The target was a DUF861 domain-containing protein from an Alphaproteobacteria bacterium.

Target sequence: MKVIPFPTNPLADATWEEVEKERLVSGAPKRAWKSLYSSKSDEFHTGIYECTPGSWHVTYNEDEFCTLIEGRLKMTSEQGDTQEFQAPASFVIPSGYKGTWEALTKLRKFFVIYEKTKS

Starting nanobody, numbered sequentially along the chain: QVQLVESGGGLVQAGGSLRLSCAASGATSRVYSYTWFRQAPGKEREFVAAVNWVNGSTTYLPSVKGRFTISRDNAKNTVYLQMSSLKPEDTAVYYCGGRLLGFGLPPSRYDYWGQGTQVTVSS

Predicted complex (target, then binder):
Amino acid sequence: MKVIPFPTNPLADATWEEVEKERLVSGAPKRAWKSLYSSKSDEFHTGIYECTPGSWHVTYNEDEFCTLIEGRLKMTSEQGDTQEFQAPASFVIPSGYKGTWEALTKLRKFFVIYEKTKS
Amino acid sequence: QVQLVESGGGLVQAGGSLRLSCAASGATSRVYSYTWFRQAPGKEREFVAAVNWVNGSTTYLPSVKGRFTISRDNAKNTVYLQMSSLKPEDTAVYYCGGRLLGFGLPPSRYDYWGQGTQVTVSS
């Protein structure tokens, strides 16, 4: 068994996807990502994610650890709490979070997602 | 949205071989795992094989291990199920499914299913 390194420039061949109009708040943001590791149980996923400037509504059904390595992010909860993050920054978006993801610049992050399987 | 289209089913004699294809299109970058299931008339849907698109690991139903091989072609966004040494009990409709990451957009975890392809193994 080997330690799994993340490759250099893992998004070079990634497909960029527009955020759905129904979720869009402002701008014309696009997103790209690669999962670089998934556990056998499919409960643990990690990799790299990028998005371009813009804002959209989010609802998280899984816990996500983020390490922002490039850019500025503003998150506003449905209760109106606003939090800003400037790279380098690390934070957790807990399962059940609802609000707005606003990319003030192009963002790049490492992510870890935990998603409990239904049992 | 992700769309999955199965093909390659048909009628084959016992001991024969078939290769099923599952062509994926649309927002496929969110998919981390592809799975084959099968369902025979009057039975519950049964897991057959899975491939994790991220690390390439494979898992098989014990009764098909050594006879079936799941594989992928990233360039074509296509998953294959190579079936050999087919038995009448392998007769079923075979379905391809996929699981996704959402990043705060629904669905955050979602199985897409195709229409299925019939495999019939005659004695």
């Amino acid at each position: 068994m080997k330690v799994i390194p993340f490759p250099t420039n893992p998004l070079a061949d990634a497909t960029w996807e527009e955020v759905e109009k129904e979720r869009l708040v402002s701008g014309a943001p696009k997103r790209a990502w690669k999962s670089l590791y998934s556990s056998k149980s499919d409960e643990f996923h990690t990799g790299i994610y990028e998005c371009t400037p813009g804002s959209w509504h989010v609802t998280y059904n899984e816990d996500e650890f983020c390490t922002l390595i490039e850019g500025r992010l503003k998150m506003t909860s449905e209760q109106g709490d606003t939090q800003e993050f400037q790279a380098p920054a690390s934070f957790v978006i807990p399962s059940g979070y609802k609000g707005t993801w606003e990319a003030l610049t192009k963002l790049r992050k490492f992510f870890v997602i935990y998603e409990k399987t239904k049992s | 949205q992700v769309q999955l289209v199965e093909s390659g089913g048909g009628l084959v004699q016992a001991g024969g071989s078939l290769r099923l294809s599952c062509a994926a299109s649309g927002a496929t970058s969110r998919v981390y795992s592809y799975t084959w299931f099968r369902q025979a008339p009057g039975k519950e849907r049964e897991f057959v094989a899975a491939v994790n698109w991220v690390n390439g690991s494979t898992t098989y139903l014990p009764s098909v291990k050594g006879r079936f091989t799941i594989s992928r072609d990233n360039a074509k966004n296509t998953v294959y199920l190579q079936m050999s040494s087919l038995k009448p009990e392998d007769t079923a409709v075979y379905y391809c499914g996929g699981r996704l990451l959402g990043f705060g957009l629904p669905p955050s975890r979602y199985d897409y299913w195709g229409q299925g392809t019939q495999v019939t193994v005659s004695s």

All structures and effects on binding described here were computed rather than measured.

## Step 1: P106Y

In the computational screen, P106Y in CDR3 was predicted to strengthen binding. The proline had rested against target R23, whereas the tyrosine hydrogen-bonded to R23 through its backbone and reached target N61. Removing proline frees the backbone, which may have helped alongside the larger side chain. New contacts also appeared in CDR1 and CDR2, including a hydrogen bond from binder Y32 to target D42. The variant became the current lead.

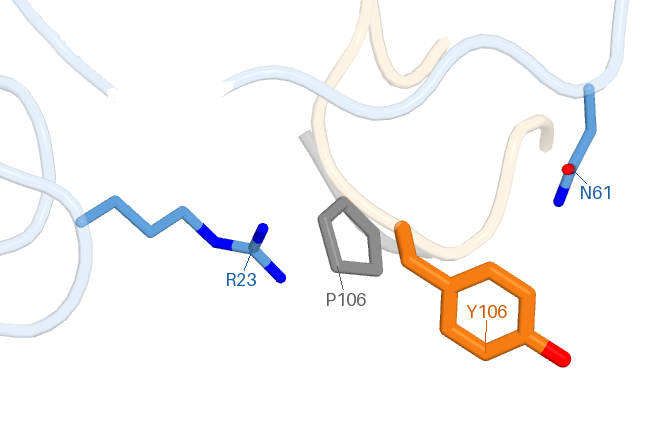
P106Y beside target R23 and N61, with the old side chain in gray, the new one in orange and target residues in blue. Each close-up shows one of several predicted models, with close polar atoms joined by dashes; the discussion ignores those that don't recur across predictions.

## Step 2: G102N

The predicted affinity of G102N was compromised relative to the current lead. This CDR3 glycine had only grazed target R31, yet with asparagine the binder could not be placed reliably. So faint a contact did not explain the loss, although the loop may have needed glycine's flexibility. G102 was kept.

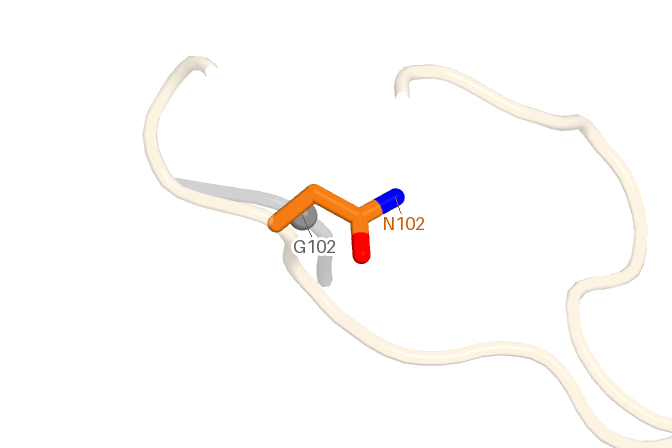
G102N, with no target residue near enough to be drawn.

## Step 3: F103D

With F103D, modelled affinity fell far below that of the current lead. The CDR3 phenylalanine had lain among target W33, Y49, E64, F111 and I113, with its backbone hydrogen-bonded to target R31. Aspartate gave no dependable pose, probably because a short, charged side chain was a poor substitute for a ring in this largely hydrophobic pocket. The replacement was discarded.

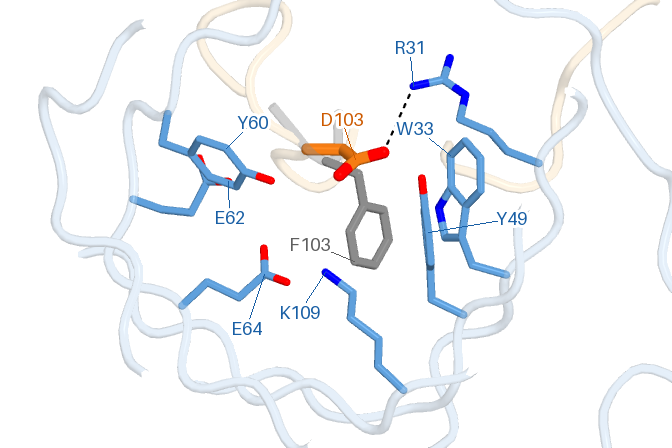
F103D among target residues including R31, W33, Y49 and E64.

## Step 4: F103P

In the modelled complex, F103P was a strongly affinity-reducing change. No convincing arrangement emerged to replace the ring's contacts in the target pocket. Proline is nonpolar, so charge alone was unlikely to explain this position's sensitivity. Both replacements removed aromatic bulk, and proline also constrained the backbone. F103 stayed.

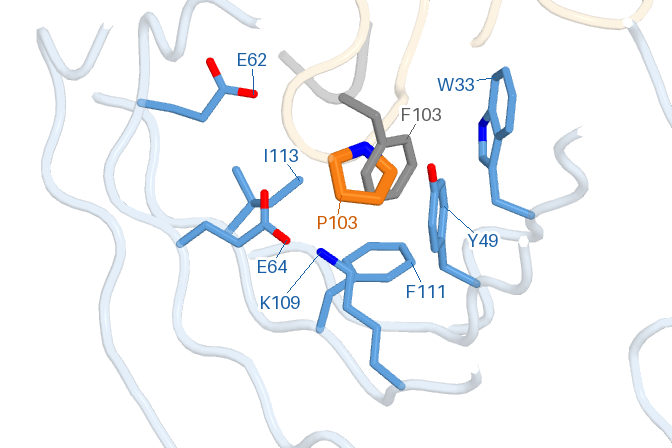
F103P among target residues including W33, Y49, F111 and I113.

## Step 5: G104L

Compared with the current lead, G104L was predicted to reduce affinity greatly. The CDR3 glycine had formed a backbone-to-backbone hydrogen bond with target T59, while the leucine variant had no well-defined binding position. Such a close approach of the chains plausibly left no room for a side chain, or required a bend that glycine adopts most easily. The glycine was retained.

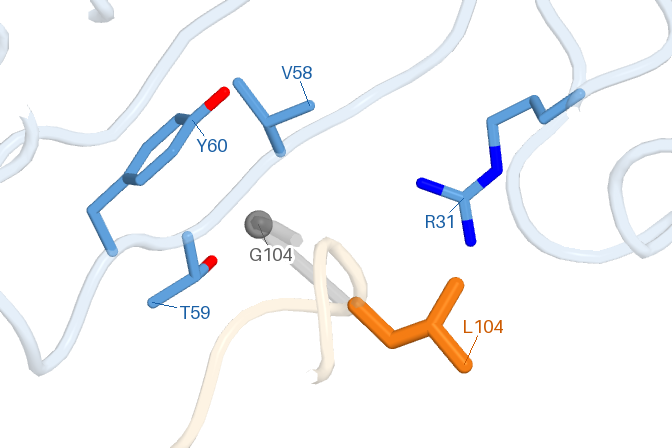
G104L laid onto the earlier design's pose, with target R31, V58, T59 and Y60.

## Step 6: S29N

Against the current lead, S29N won on predicted affinity. The CDR1 serine had touched target A14 and hydrogen-bonded to the backbone of target T15. Asparagine preserved these contacts and added a hydrogen bond to the backbone of target W33, suggesting that its longer amide could bridge groups that a hydroxyl could not. S29N was carried forward.

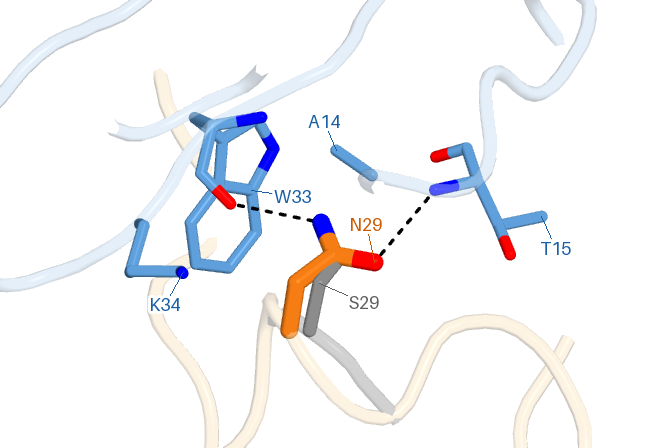
S29N with target A14, T15, W33 and K34.

## Step 7: R30T/S33R

The paired CDR1 replacements R30T/S33R were predicted to strengthen binding. Binder R30 had formed a salt bridge with target E17 and a hydrogen bond to the backbone of target R31, but it also sat near R31's positive charge. Threonine kept only the packing against target W33. At binder position 33, serine had made no consistent contact, and arginine formed a salt bridge with target D42, while binder R109 stopped packing against that aspartate.

Relief of repulsion, the new charge pair or both could have produced the gain, since neither replacement was tested alone. Both entered the current lead.

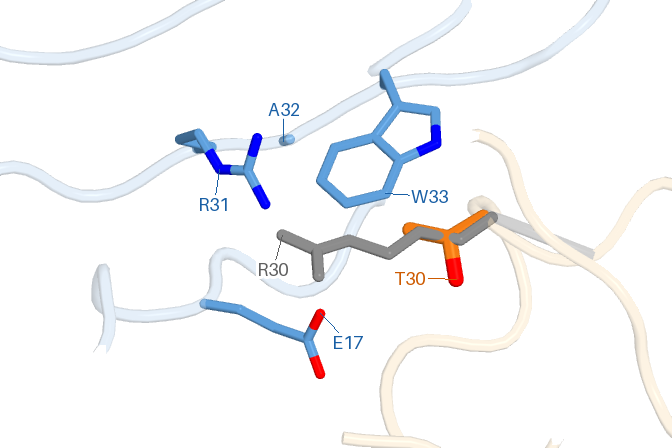
R30T with target E17, R31, A32 and W33.

## Step 8: F103D

Tried on the updated lead, F103D left predicted affinity severely compromised. This time the aspartate could be placed, forming salt bridges with target R23 and R31 and still touching target W33 and Y49. However, the ring's contacts with target E64, F111 and I113 were gone, and polar contacts around target D42 rearranged. The new charge pairs apparently could not repay the loss of hydrophobic packing, and F103 was kept.

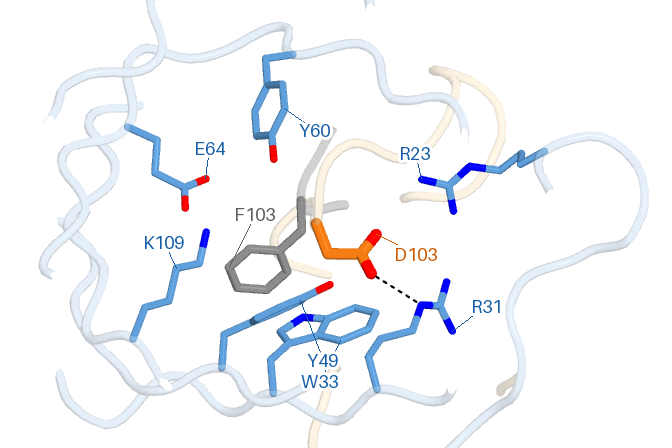
F103D with target residues including R23, R31, W33 and Y49.

## Step 9: G26S

With G26S, computed affinity was sharply diminished versus the current lead. Glycine and serine alike only brushed target T15, but nearby contacts disappeared. Binder Q1 and A27 let go of target E17, and binder N29 lost its hydrogen bond to the T15 backbone. Serine may therefore have acted indirectly, by reshaping the start of CDR1. It was not adopted.

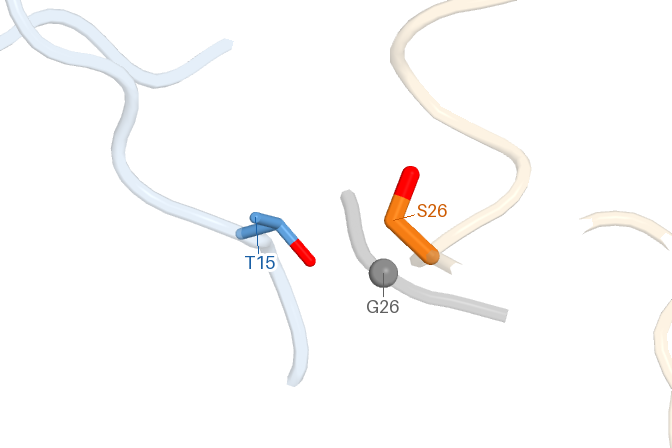
G26S beside target T15.

## Step 10: N29Y/L101E

In the modelled complex, N29Y/L101E was a strongly affinity-reducing combination. N29 in CDR1 had bonded to the backbone of target T15 and W33, and L101 in CDR3 had nestled against target H45, F111 and I113. The variant could not be positioned with confidence. Tyrosine may have disrupted the hydrogen bonds, and glutamate may have brought charge onto a mostly nonpolar surface, but their effects could not be separated. Both were dropped.

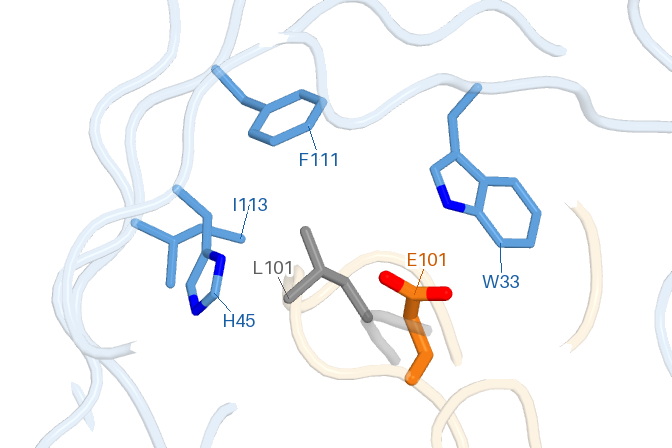
L101E with target W33, H45, F111 and I113.

## Step 11: R109E

Compared with the current lead, R109E was predicted to reduce affinity. This CDR3 arginine had engaged target D42 and E115 through salt bridges and hydrogen bonds to their backbones. Glutamate instead paired with target R23, close to the like charge of target E20. Binder Y32 and R99 also lost their bonds to D42. The charge reversal seemed to displace this part of the loop from the acidic patch, and R109 was retained.

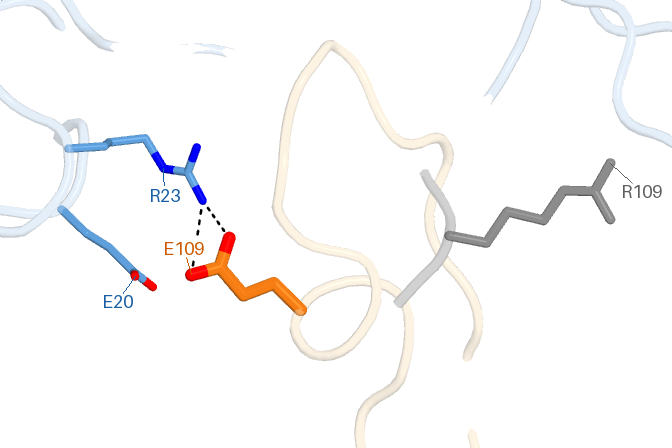
R109E near target E20 and R23, with the old binder laid onto the new pose.

## Step 12: L105I

L105I beat the current lead on predicted affinity. Leucine at this CDR3 position had leaned against target R23 and R31. Isoleucine did the same, but also reached target W56 and made a backbone hydrogen bond to R23. Because the two side chains share their size and nonpolar character, the gain probably came from shape, with branching closer to the backbone giving a better fit. L105I was carried forward.

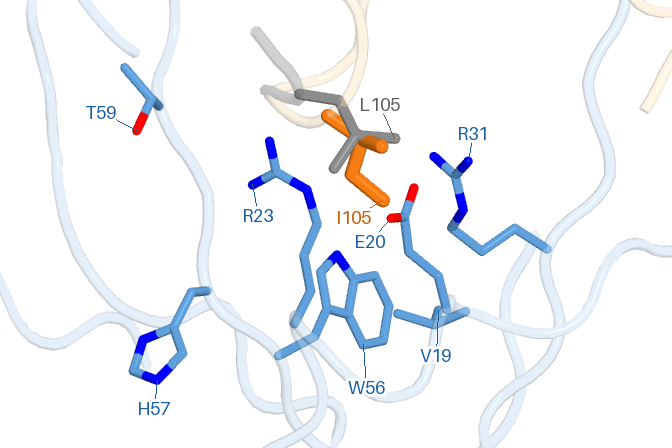
L105I among target residues including R23, R31 and W56.

## Step 13: N52W

In the screen, N52W in CDR2 was predicted to strengthen binding. Asparagine had hydrogen-bonded to the backbone of target S38. Tryptophan bonded to the backbone of target S39 instead and lay against target S38 and K40. Its indole offered both a hydrogen-bond donor and a broad packing face, which apparently outweighed some lost CDR3 packing, including that of binder L101 with target I113. The variant became the current lead.

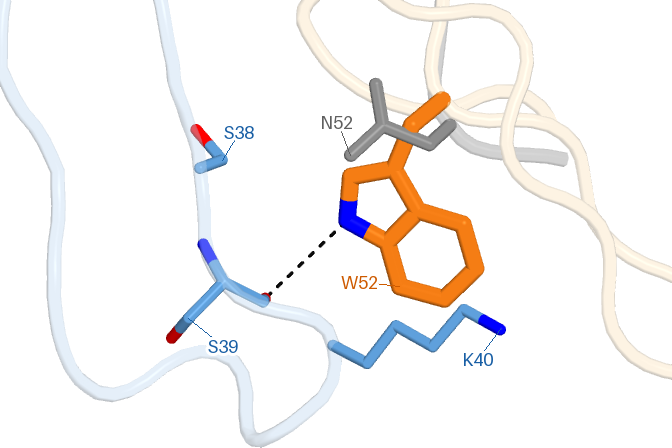
N52W with target S38, S39 and K40.

## Step 14: R109Q

The expected affinity of R109Q was heavily compromised. Glutamine found no stable partner in place of the arginine's salt bridges with target D42 and E115, and binder Y32 and R99 again lost their bonds to D42. Neutral and acidic replacements had thus both fared worse, pointing to a need for positive charge here. The contacts did not explain why glutamine cost more than glutamate, though the two were tested on different leads. R109 stayed.

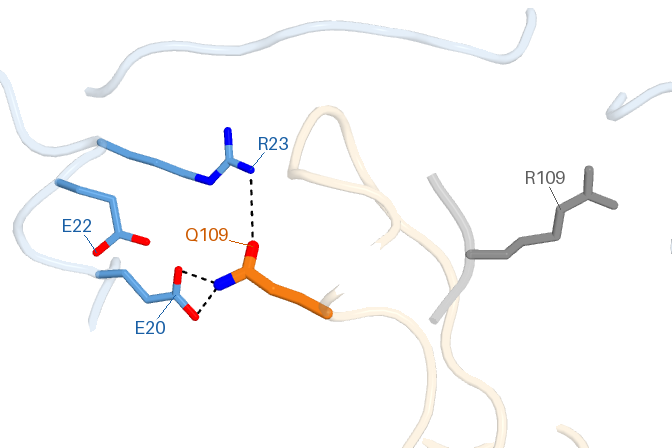
R109Q near target E20, E22 and R23, with the old binder laid onto the new pose.

## Step 15: Y32I

With Y32I, predicted affinity dropped far below that of the current lead. The CDR1 tyrosine had contacted target S35, S38, D42 and H45 and hydrogen-bonded to D42, whereas isoleucine reached only S35 and H45. Binder R109 also lost its hold on D42, and binder F103 its backbone bond to target R31. The long, hydroxyl-tipped ring may have helped organize the surrounding interface. Y32 was kept.

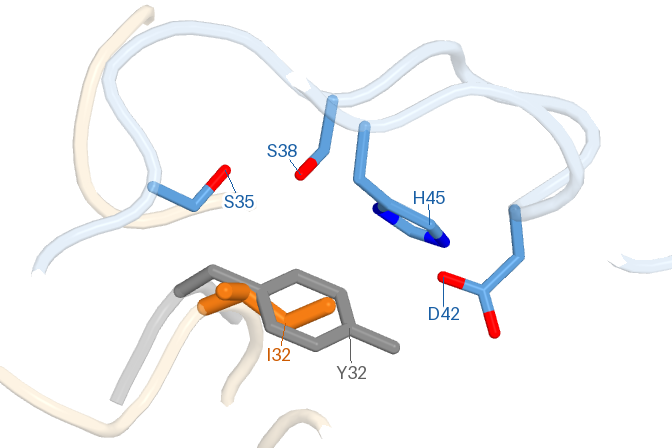
Y32I with target S35, S38, D42 and H45.

## The resulting design

The best design was the lead from step 13, which carried S29N/R30T/S33R/N52W/L105I/P106Y. It had a confidently modelled interface and was predicted to bind far better than the starting nanobody.

Final sequence: QVQLVESGGGLVQAGGSLRLSCAASGATNTVYRYTWFRQAPGKEREFVAAVWWVNGSTTYLPSVKGRFTISRDNAKNTVYLQMSSLKPEDTAVYYCGGRLLGFGIYPSRYDYWGQGTQVTVSS

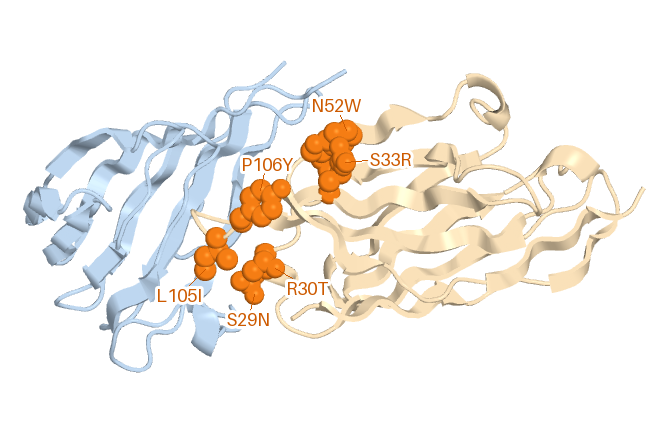
The whole final complex, with the target in pale blue, the binder in pale orange and side chains that differ from the start as orange spheres.

The predictions favored a binder with a hydrophobic CDR3 core: aromatic F103 against target W33, Y49, F111 and I113, nonpolar L101 beside it, and branched I105 against target R23, R31 and W56. Glycine was preferred at binder positions 102 and 104, and tyrosine over proline at 106. The target's acidic D42 and E115 suited a positive side chain at binder position 109, with binder R99 and Y32 also holding D42.

Around that core, the models favored an amide at binder position 29 and an indole at 52, both bonding to the target backbone. Binder T30 and R33 were supported only as a pair, and the R33 salt bridge was absent from the final model. The changes to avoid in the binder were removing the ring at 103 or 32, neutralizing or reversing the charge at 109, and adding side chains to glycines 26, 102 and 104, even where the glycine scarcely met the target.